How does an antibody grip a surface that offers mostly small or aliphatic side chains, exposed backbone and a few acidic groups? That is the problem posed by this site on a bacterial DUF2190 domain-containing protein. The binder is an antibody Fv, and all structures and outcomes here are computed predictions, with no binding measured.

Target sequence: MSTTLKNISVYNPGQDITGEAGGSITARTFLKINGNRTGGGNINVVTATAAGRVCGVAANDAASGELVTIARGNSRVVKVTTAGIVVAGAEVEVGSAGKAVTLDAGVAVGYAITGAASGADAEISLY

Starting design: VH: EVQLVQSGAEVKKPGSSVKVSCKASGGSLDYDHISWVRQAPGQGLEWMGAILITNGNTNYAQKFQGRVTITADESTSTAYMELSSLRSEDTAVYYCARGDHDTKSFPYWGQGTLVTVSS VL: NFMLTQPHSVSESPGKTVTISCTRSSGDIRLFPLQWYQQRPGSAPTTVIYEFNKRPSGVPDRFSGSIDSSSNSASLTISGLKTEDEADYYCQSFDLSTRTHVFGGGTKLTVL

Predicted structure:
């Protein structure tokens, strides 16, 4: 017996997503959606805007038009490069160049399992 | 170049309120925090609160909670600080300062607005 | 929730070295970024040190910052003192628990 589902998941929880870079992307930085899917059908992403929402973390470097693997999923722990000091246990937001900083007034995108000095990588549990 | 220009000096009576403006220009201001810091005559700097202009999120020092209201108009890049129930102790220079997300520092300051509270 | 304590005043002769302390009352000072500001009379503050020991562009290298974890304090050191360094100096840090900012009480530097 088969049932046709009218609302099939587009992506599963915790699944990496392939995106297409809308500009230069550095691994271990936050990404945001840059518009509708590209002509090739890929998720259209760029480096996240400071204090803003995110769609995940870049797993690889990508030049404009290249593919990027997007690490995402609630409670997934990934490395994110910091732009300022990140305190272990504190919530984080997007800082400059898609890097993590300790939460102030922006959008909380996860919390630090481990902290880091400015410029080092922190382990971030994603929301 | 980032500039913060504040409204002019004010003289107020006890019990009234004052609203000081801070217009930001230059640089990339869309995601910066505007803080308000006051300095009574001969005294130190005292942080009052802040707003992120782009989303309107605010945070206030406990001392001023309930008397200070910070707002912003994103279309004009202007932040406002309103302090109510003024007392003579509120006589001070009120600065706005632009915060840096990354460092939690204040690299840019307005010229200051003197508010005098006297009967 | 914490305080930053600075000496009220310090003085020293031109050409000498002065150190201004900033002691954090609770929480490890190393975990939270700390800045130093210079304020001349009638002017807004300007940053001379950020993130403990970094200098903004245009700040002379005779200004330096350091931390002493055993006393939970930061220090601003000014070598080769000039009369133009006469000003008030403030430290500032972030309070993670309230997401607020805290200034030290300020130190008046007199260059004799």
């Amino acid at each position: 017996m088969s049932t046709t589902l009218k609302n099939i998941s587009v992506y599963n929880p915790g699944q990496d997503i392939t995106g297409e870079a809308g500009g230069s992307i550095t691994a271990r930085t936050f990404l945001k959606i840059n518009g509708n899917r590209t002509g090739g059908g890929n998720i259209n992403v760029v480096t996240a805007t400071a204090a803003g929402r995110v769609c995940g973390v870049a797993a690889n470097d990508a030049a404009s038009g290249e593919l990027v693997t997007i690490a995402r999923g609630n409670s997934r722990v990934v490395k994110v490069t910091t732009a300022g000091i990140v305190v272990a246990g504190a919530e984080v937001e997007v800082g400059s160049a898609g890097k993590a900083v300790t939460l102030d007034a922006g959008v909380a995108v996860g919390y630090a399992i481990t902290g880091a000095a400015s410029g080092a990588d922190a382990e971030i549990s994603l929301y | 170049e980032v500039q913060l220009v504040q409204s002019g000096a004010e003289v107020k009576k006890p019990g009234s309120s004052v609203k000081v403006s801070c217009k930001a220009s230059g640089g990339s201001l869309d995601y910066d925090h505007i803080s308000w810091v006051r300095q009574a005559p001969g005294q130190g700097l005292e942080w009052m609160g802040a707003i992120l202009i782009t989303n309107g999120n605010t945070n206030y020092a406990q001392k001023f909670q309930g008397r200070v209201t910070i707002t912003a108009d994103e279309s004009t890049s202007t932040a406002y600080m309103e302090l109510s129930s003024l007392r003579s102790e509120d006589t001070a220079v009120y600065y706005c300062a632009r915060g840096d997300h990354d460092t939690k520092s204040f690299p840019y300051w307005g010229q200051g607005t003197l508010v005098t509270v006297s009967s | 929730n914490f305080m930053l304590t600075q000496p009220h005043s310090v003085s020293e002769s031109p050409g000498k070295t002065v150190t201004i302390s900033c002691t954090r009352s609770s929480g490890d000072i190393r975990l939270f970024p700390l800045q130093w500001y210079q304020q001349r009379p009638g002017s807004a503050p300007t940053t001379v040190i950020y993130e403990f020991n970094k200098r903004p562009s245009g700040v002379p290298d005779r200004f330096s910052g350091s931390i002493d974890s055993s006393s939970n304090s930061a220090s601003l050191t000014i070598s080769g003192l000039k009369t133009e360094d006469e000003a008030d100096y403030y430290c500032q840090s972030f309070d993670l628990s309230t997401r607020t900012h805290v200034f030290g009480g300020g130190t008046k530097l007199t260059v004799l």

Binder residues are marked HC (heavy chain) or LC (light chain), and unmarked residues belong to the target. Numbering is sequential along each chain.

## Trial 1: LC L96Y

LC L96, in CDR-L3, rests against V87 and A90. How does LC L96Y stack up against the starting design?

It comes out ahead in predicted binding and is carried forward. Tyrosine keeps those contacts and also reaches T102, so the larger side chain probably covers this patch more fully.

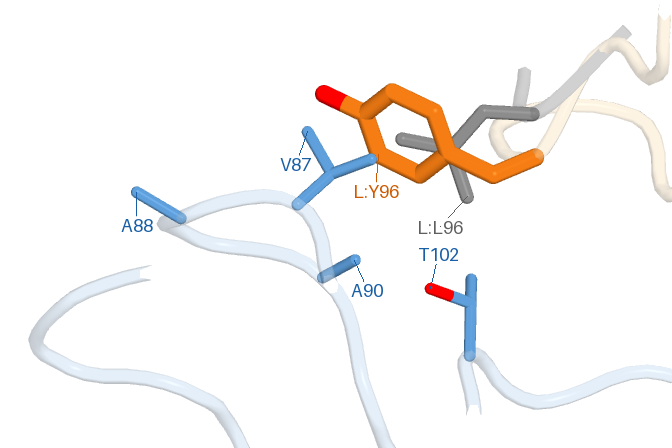
LC L96Y is shown with the old side chain gray, the new one orange, and target V87, A88, A90 and T102 blue. Each close-up shows one of several predicted models, with close polar atoms joined by dashes; the discussion ignores those that don't recur across predictions.

## Trial 2: HC N59D

HC N59, in CDR-H2, only grazes D104. After HC N59D, does binding go down?

No, predicted binding stays about level, and asparagine is retained. Aspartate brings a negative charge near the acidic D104, but the contact may be too peripheral for repulsion to matter much.

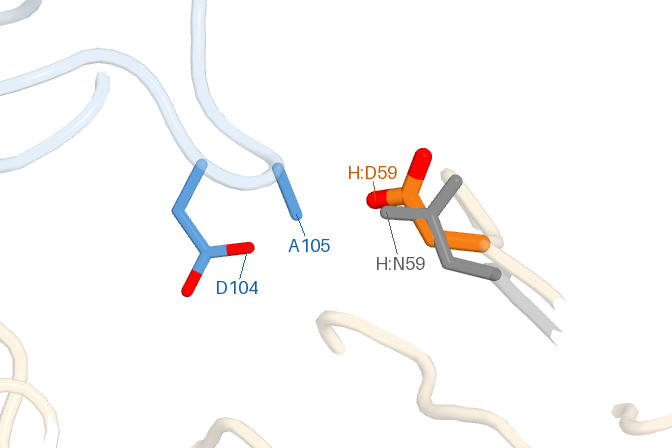
HC N59D is shown with target D104 and A105.

## Trial 3: LC R99Y

In the best design so far, LC R99 of CDR-L3 lies against L103. With LC R99Y, would the binder hold on more firmly?

No, the predicted hold is less firm, so arginine stays. Tyrosine touches L103 and D104, HC K104 gains a salt bridge to D104, and LC E51 meets I85, while LC Y96 loses T102. With gains offsetting that loss, the contacts do not clearly explain the decline.

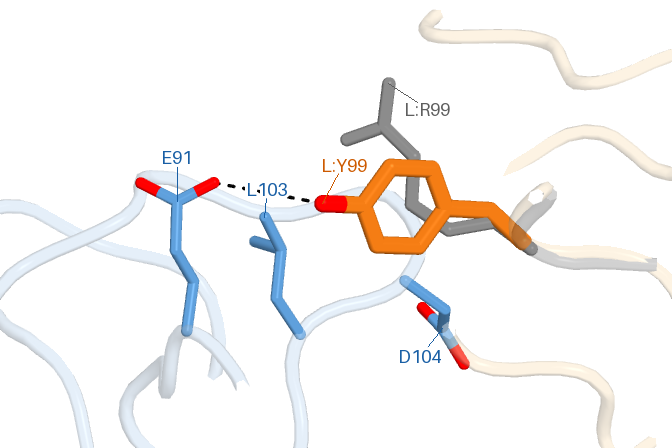
LC R99Y is shown with target E91, L103 and D104.

## Trial 4: LC R99N

If LC R99N instead replaces that arginine beside L103, does binding drop?

Yes, predicted binding drops sharply, and the substitution is discarded. Asparagine only brushes L103 and D104. Since tyrosine also falls short, the position may favor arginine's combination of reach and positive charge near an acidic loop residue.

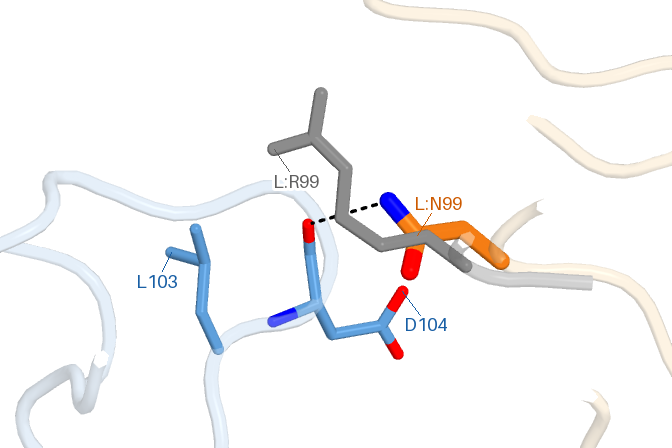
LC R99N is shown with target L103 and D104.

## Trial 5: LC P33L

LC P33, in CDR-L1, sits against I85. How does LC P33L compare with the best design so far?

It falls far behind in the prediction, so proline stays. Leucine still touches I85, but HC K104 loses its packing against T102. Proline's compact, rigid ring may support a fit that leucine disturbs.

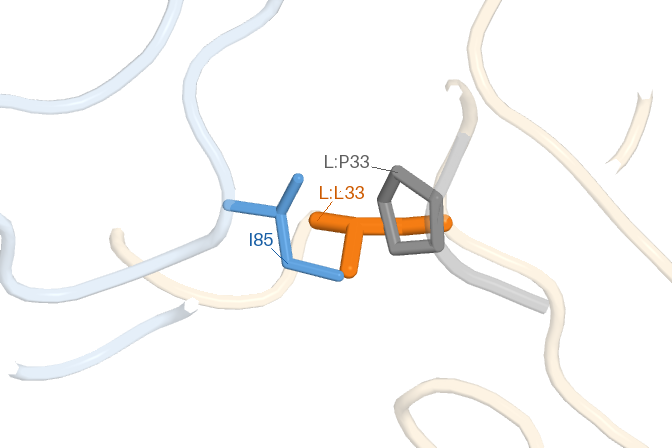
LC P33L is shown with target I85.

## Trial 6: HC K104H

HC K104, in CDR-H3, lies along T102 and hydrogen-bonds to its backbone. Does binding weaken after HC K104H?

Yes, modelled binding weakens greatly, and lysine is kept. Histidine preserves the backbone bond but shifts its packing to D104, with which it also hydrogen-bonds. Elsewhere, HC L52 gains contact with A51 and HC H101 loses packing against E93. The new contacts apparently cannot replace lysine's charge or its fit along T102.

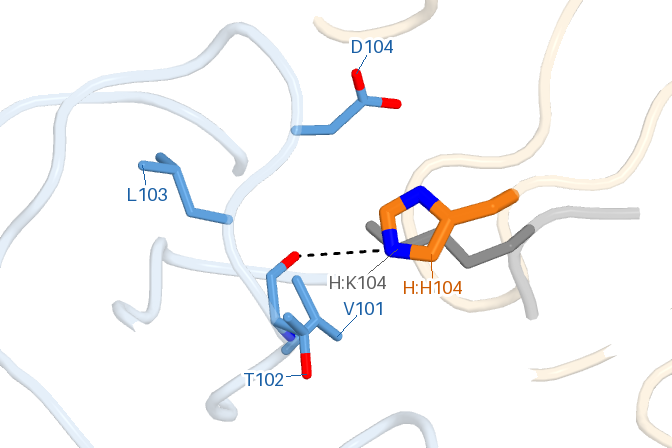
HC K104H is shown with target V101, T102, L103 and D104.

## Trial 7: HC K104S

Would the grip be firmer with HC K104S replacing the same lysine at T102?

No, the computed grip is far weaker, and lysine again stays. Serine makes no lasting contact with the target. Together, the histidine and serine results suggest a need for a long, positively charged side chain here.

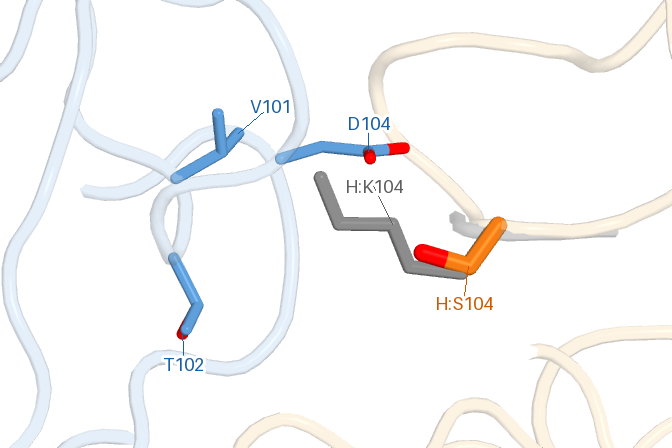
HC K104S is shown with target V101, T102 and D104.

## Trial 8: HC H33R

HC H33, in CDR-H1, touches D104 and A105. If HC H33R is introduced, does binding go down?

No, predicted binding goes up, and this becomes the best design so far. Arginine keeps those contacts and adds a salt bridge to D104, the likely source of the gain.

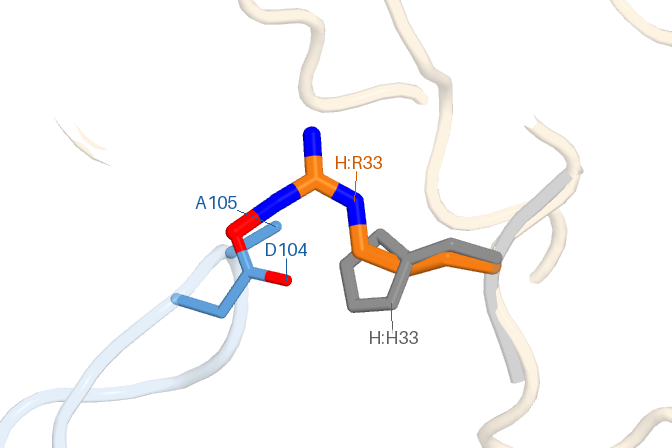
HC H33R is shown with target D104 and A105.

## Trial 9: HC H101Y

HC H101, in CDR-H3, nestles against A50, A51 and E93 and hydrogen-bonds to E93. Where does HC H101Y stand against the best design so far?

It is roughly level in predicted binding and is not adopted. Tyrosine retains only the packing against E93. That losing the rest costs so little suggests that histidine's hydrogen bond brings little net benefit.

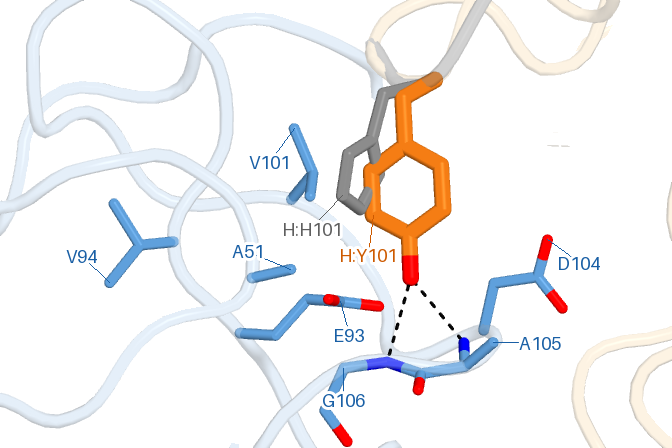
HC H101Y is shown with nearby target residues including A51, E93 and V101.

## Trial 10: LC Y96L

LC Y96 covers V87, A90 and T102. After LC Y96L restores the starting residue, does binding fall?

Yes, it falls in the prediction, so tyrosine remains. Leucine touches V87 and A90 but misses T102. This mirrors the first trial and suggests that the ring's extra coverage still helps with HC R33 present.

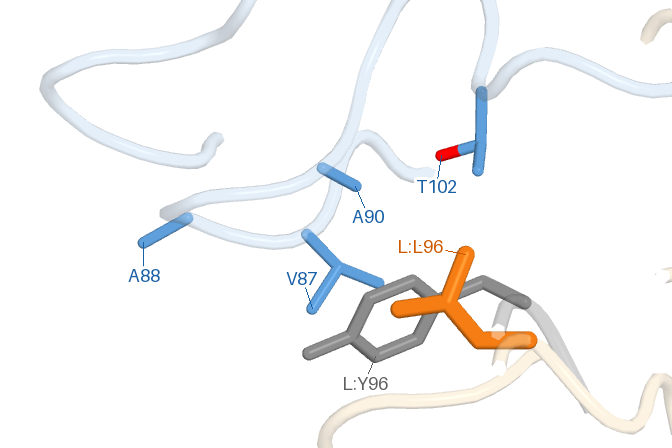
LC Y96L is shown with target V87, A88, A90 and T102.

## Trial 11: HC D102L

HC D102, in CDR-H3, contacts A83 and V101 and hydrogen-bonds to the side chain and backbone of S96. Would HC D102L hold the target more tightly?

No, the modelled hold is much looser, and aspartate stays. Leucine keeps only the A83 contact. HC N55 also loses its bond to the A105 backbone, and HC H101 loses its A51 contact and its bond to E93. The aspartate probably anchors CDR-H3 through hydrogen bonds that leucine's side chain cannot make.

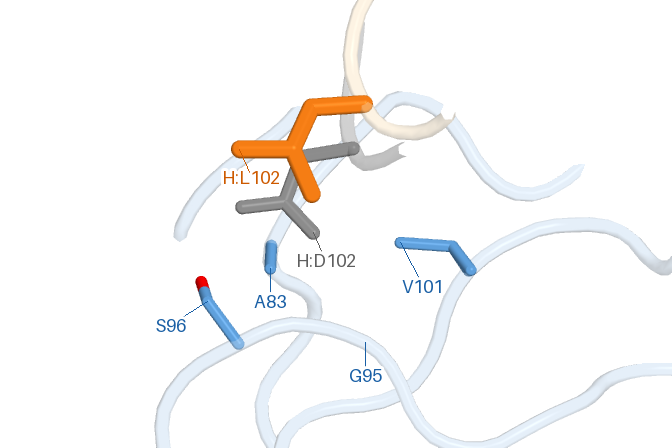
HC D102L is shown with target A83, G95, S96 and V101.

## Trial 12: HC H101I

HC H101 still touches A50, A51 and E93, with a hydrogen bond to E93. If HC H101I goes in, does binding drop?

No, computed binding rises, and the substitution is carried forward. Isoleucine fits against A51, E93 and G95 without the hydrogen bond. Given that tyrosine only matches histidine, a compact, branched nonpolar shape seems to suit this spot better than a flat ring.

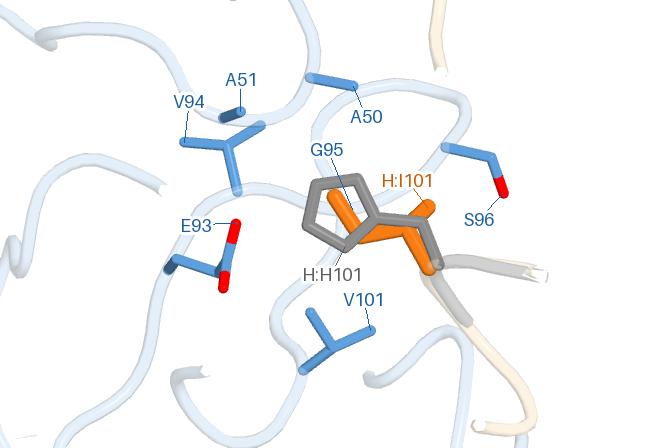
HC H101I is shown with nearby target residues including A50, A51, E93 and G95.

## Trial 13: HC R33Y

HC R33 now forms salt bridges with E93 and D104 while resting on D104 and A105. How does HC R33Y measure up to the best design so far?

It moves ahead in predicted binding and is kept. Tyrosine preserves the packing and hydrogen-bonds to E93 and the backbone of A105 and G106. HC N57 also gains packing against A105, and HC N59 a hydrogen bond to D104. This network plausibly outweighs the salt bridges, whose charges are costly to remove from water.

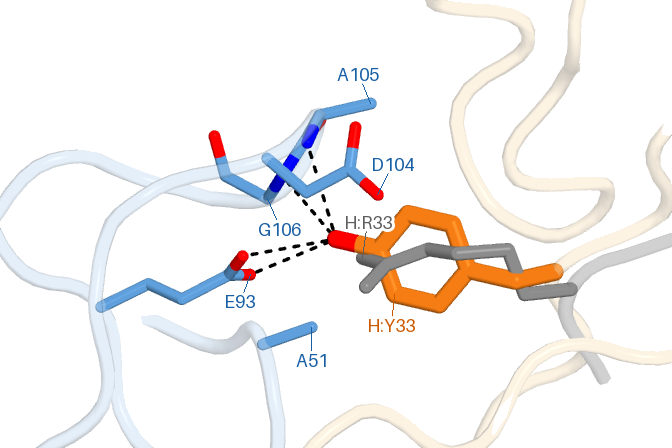
HC R33Y is shown with target A51, E93, D104, A105 and G106.

## Trial 14: HC D30S

HC D30, in CDR-H1, leans on T49. Does binding decline after HC D30S?

No, predicted binding holds about steady, and aspartate is retained. Serine has no consistent contact with the target, which suggests that touching T49 contributes little.

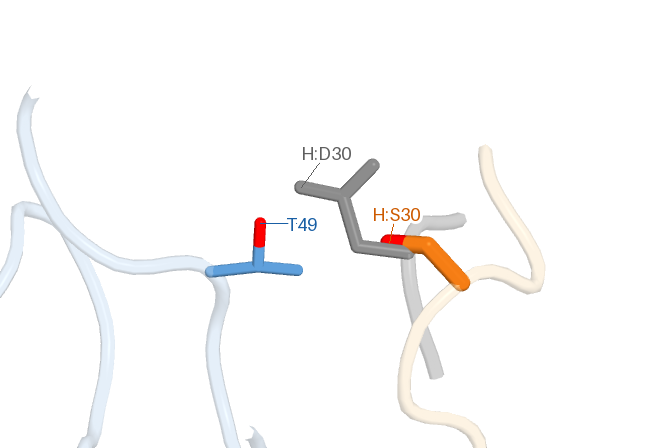
HC D30S is shown with target T49.

## Which design ranks best overall?

The best design combines HC H33Y/H101I with LC L96Y, relative to the start. Its predicted binding is far better than the starting design's, and its interface is modelled with confidence.

Final design: VH: EVQLVQSGAEVKKPGSSVKVSCKASGGSLDYDYISWVRQAPGQGLEWMGAILITNGNTNYAQKFQGRVTITADESTSTAYMELSSLRSEDTAVYYCARGDIDTKSFPYWGQGTLVTVSS VL: NFMLTQPHSVSESPGKTVTISCTRSSGDIRLFPLQWYQQRPGSAPTTVIYEFNKRPSGVPDRFSGSIDSSSNSASLTISGLKTEDEADYYCQSFDYSTRTHVFGGGTKLTVL

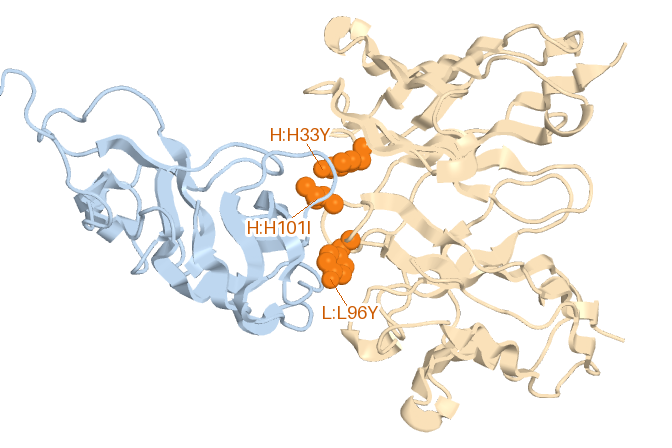
The whole final complex is shown with the target pale blue, the binder pale orange, and side chains that differ from the start as orange spheres.

## What does this target want from a binder?

The predictions favor well-placed hydrogen bonds, especially to exposed backbone. These come from aspartate at HC 102 facing S96, lysine at HC 104 along T102, and tyrosine at HC 33 linking E93 with A105 and G106. Around them, the models prefer side chains shaped to each patch: branched isoleucine at HC 101 by A51 and G95, aromatic tyrosine at LC 96 over V87 and A90, compact proline at LC 33 against I85, and long, cationic arginine at LC 99 beside L103 and D104.

They disfavor shorter, largely uncharged replacements at HC 104 and LC 99, tyrosine at LC 99, and leucine at HC 102, LC 33 or LC 96. HC 30 and HC 59 appear more tolerant, though each is tested with only a single substitution.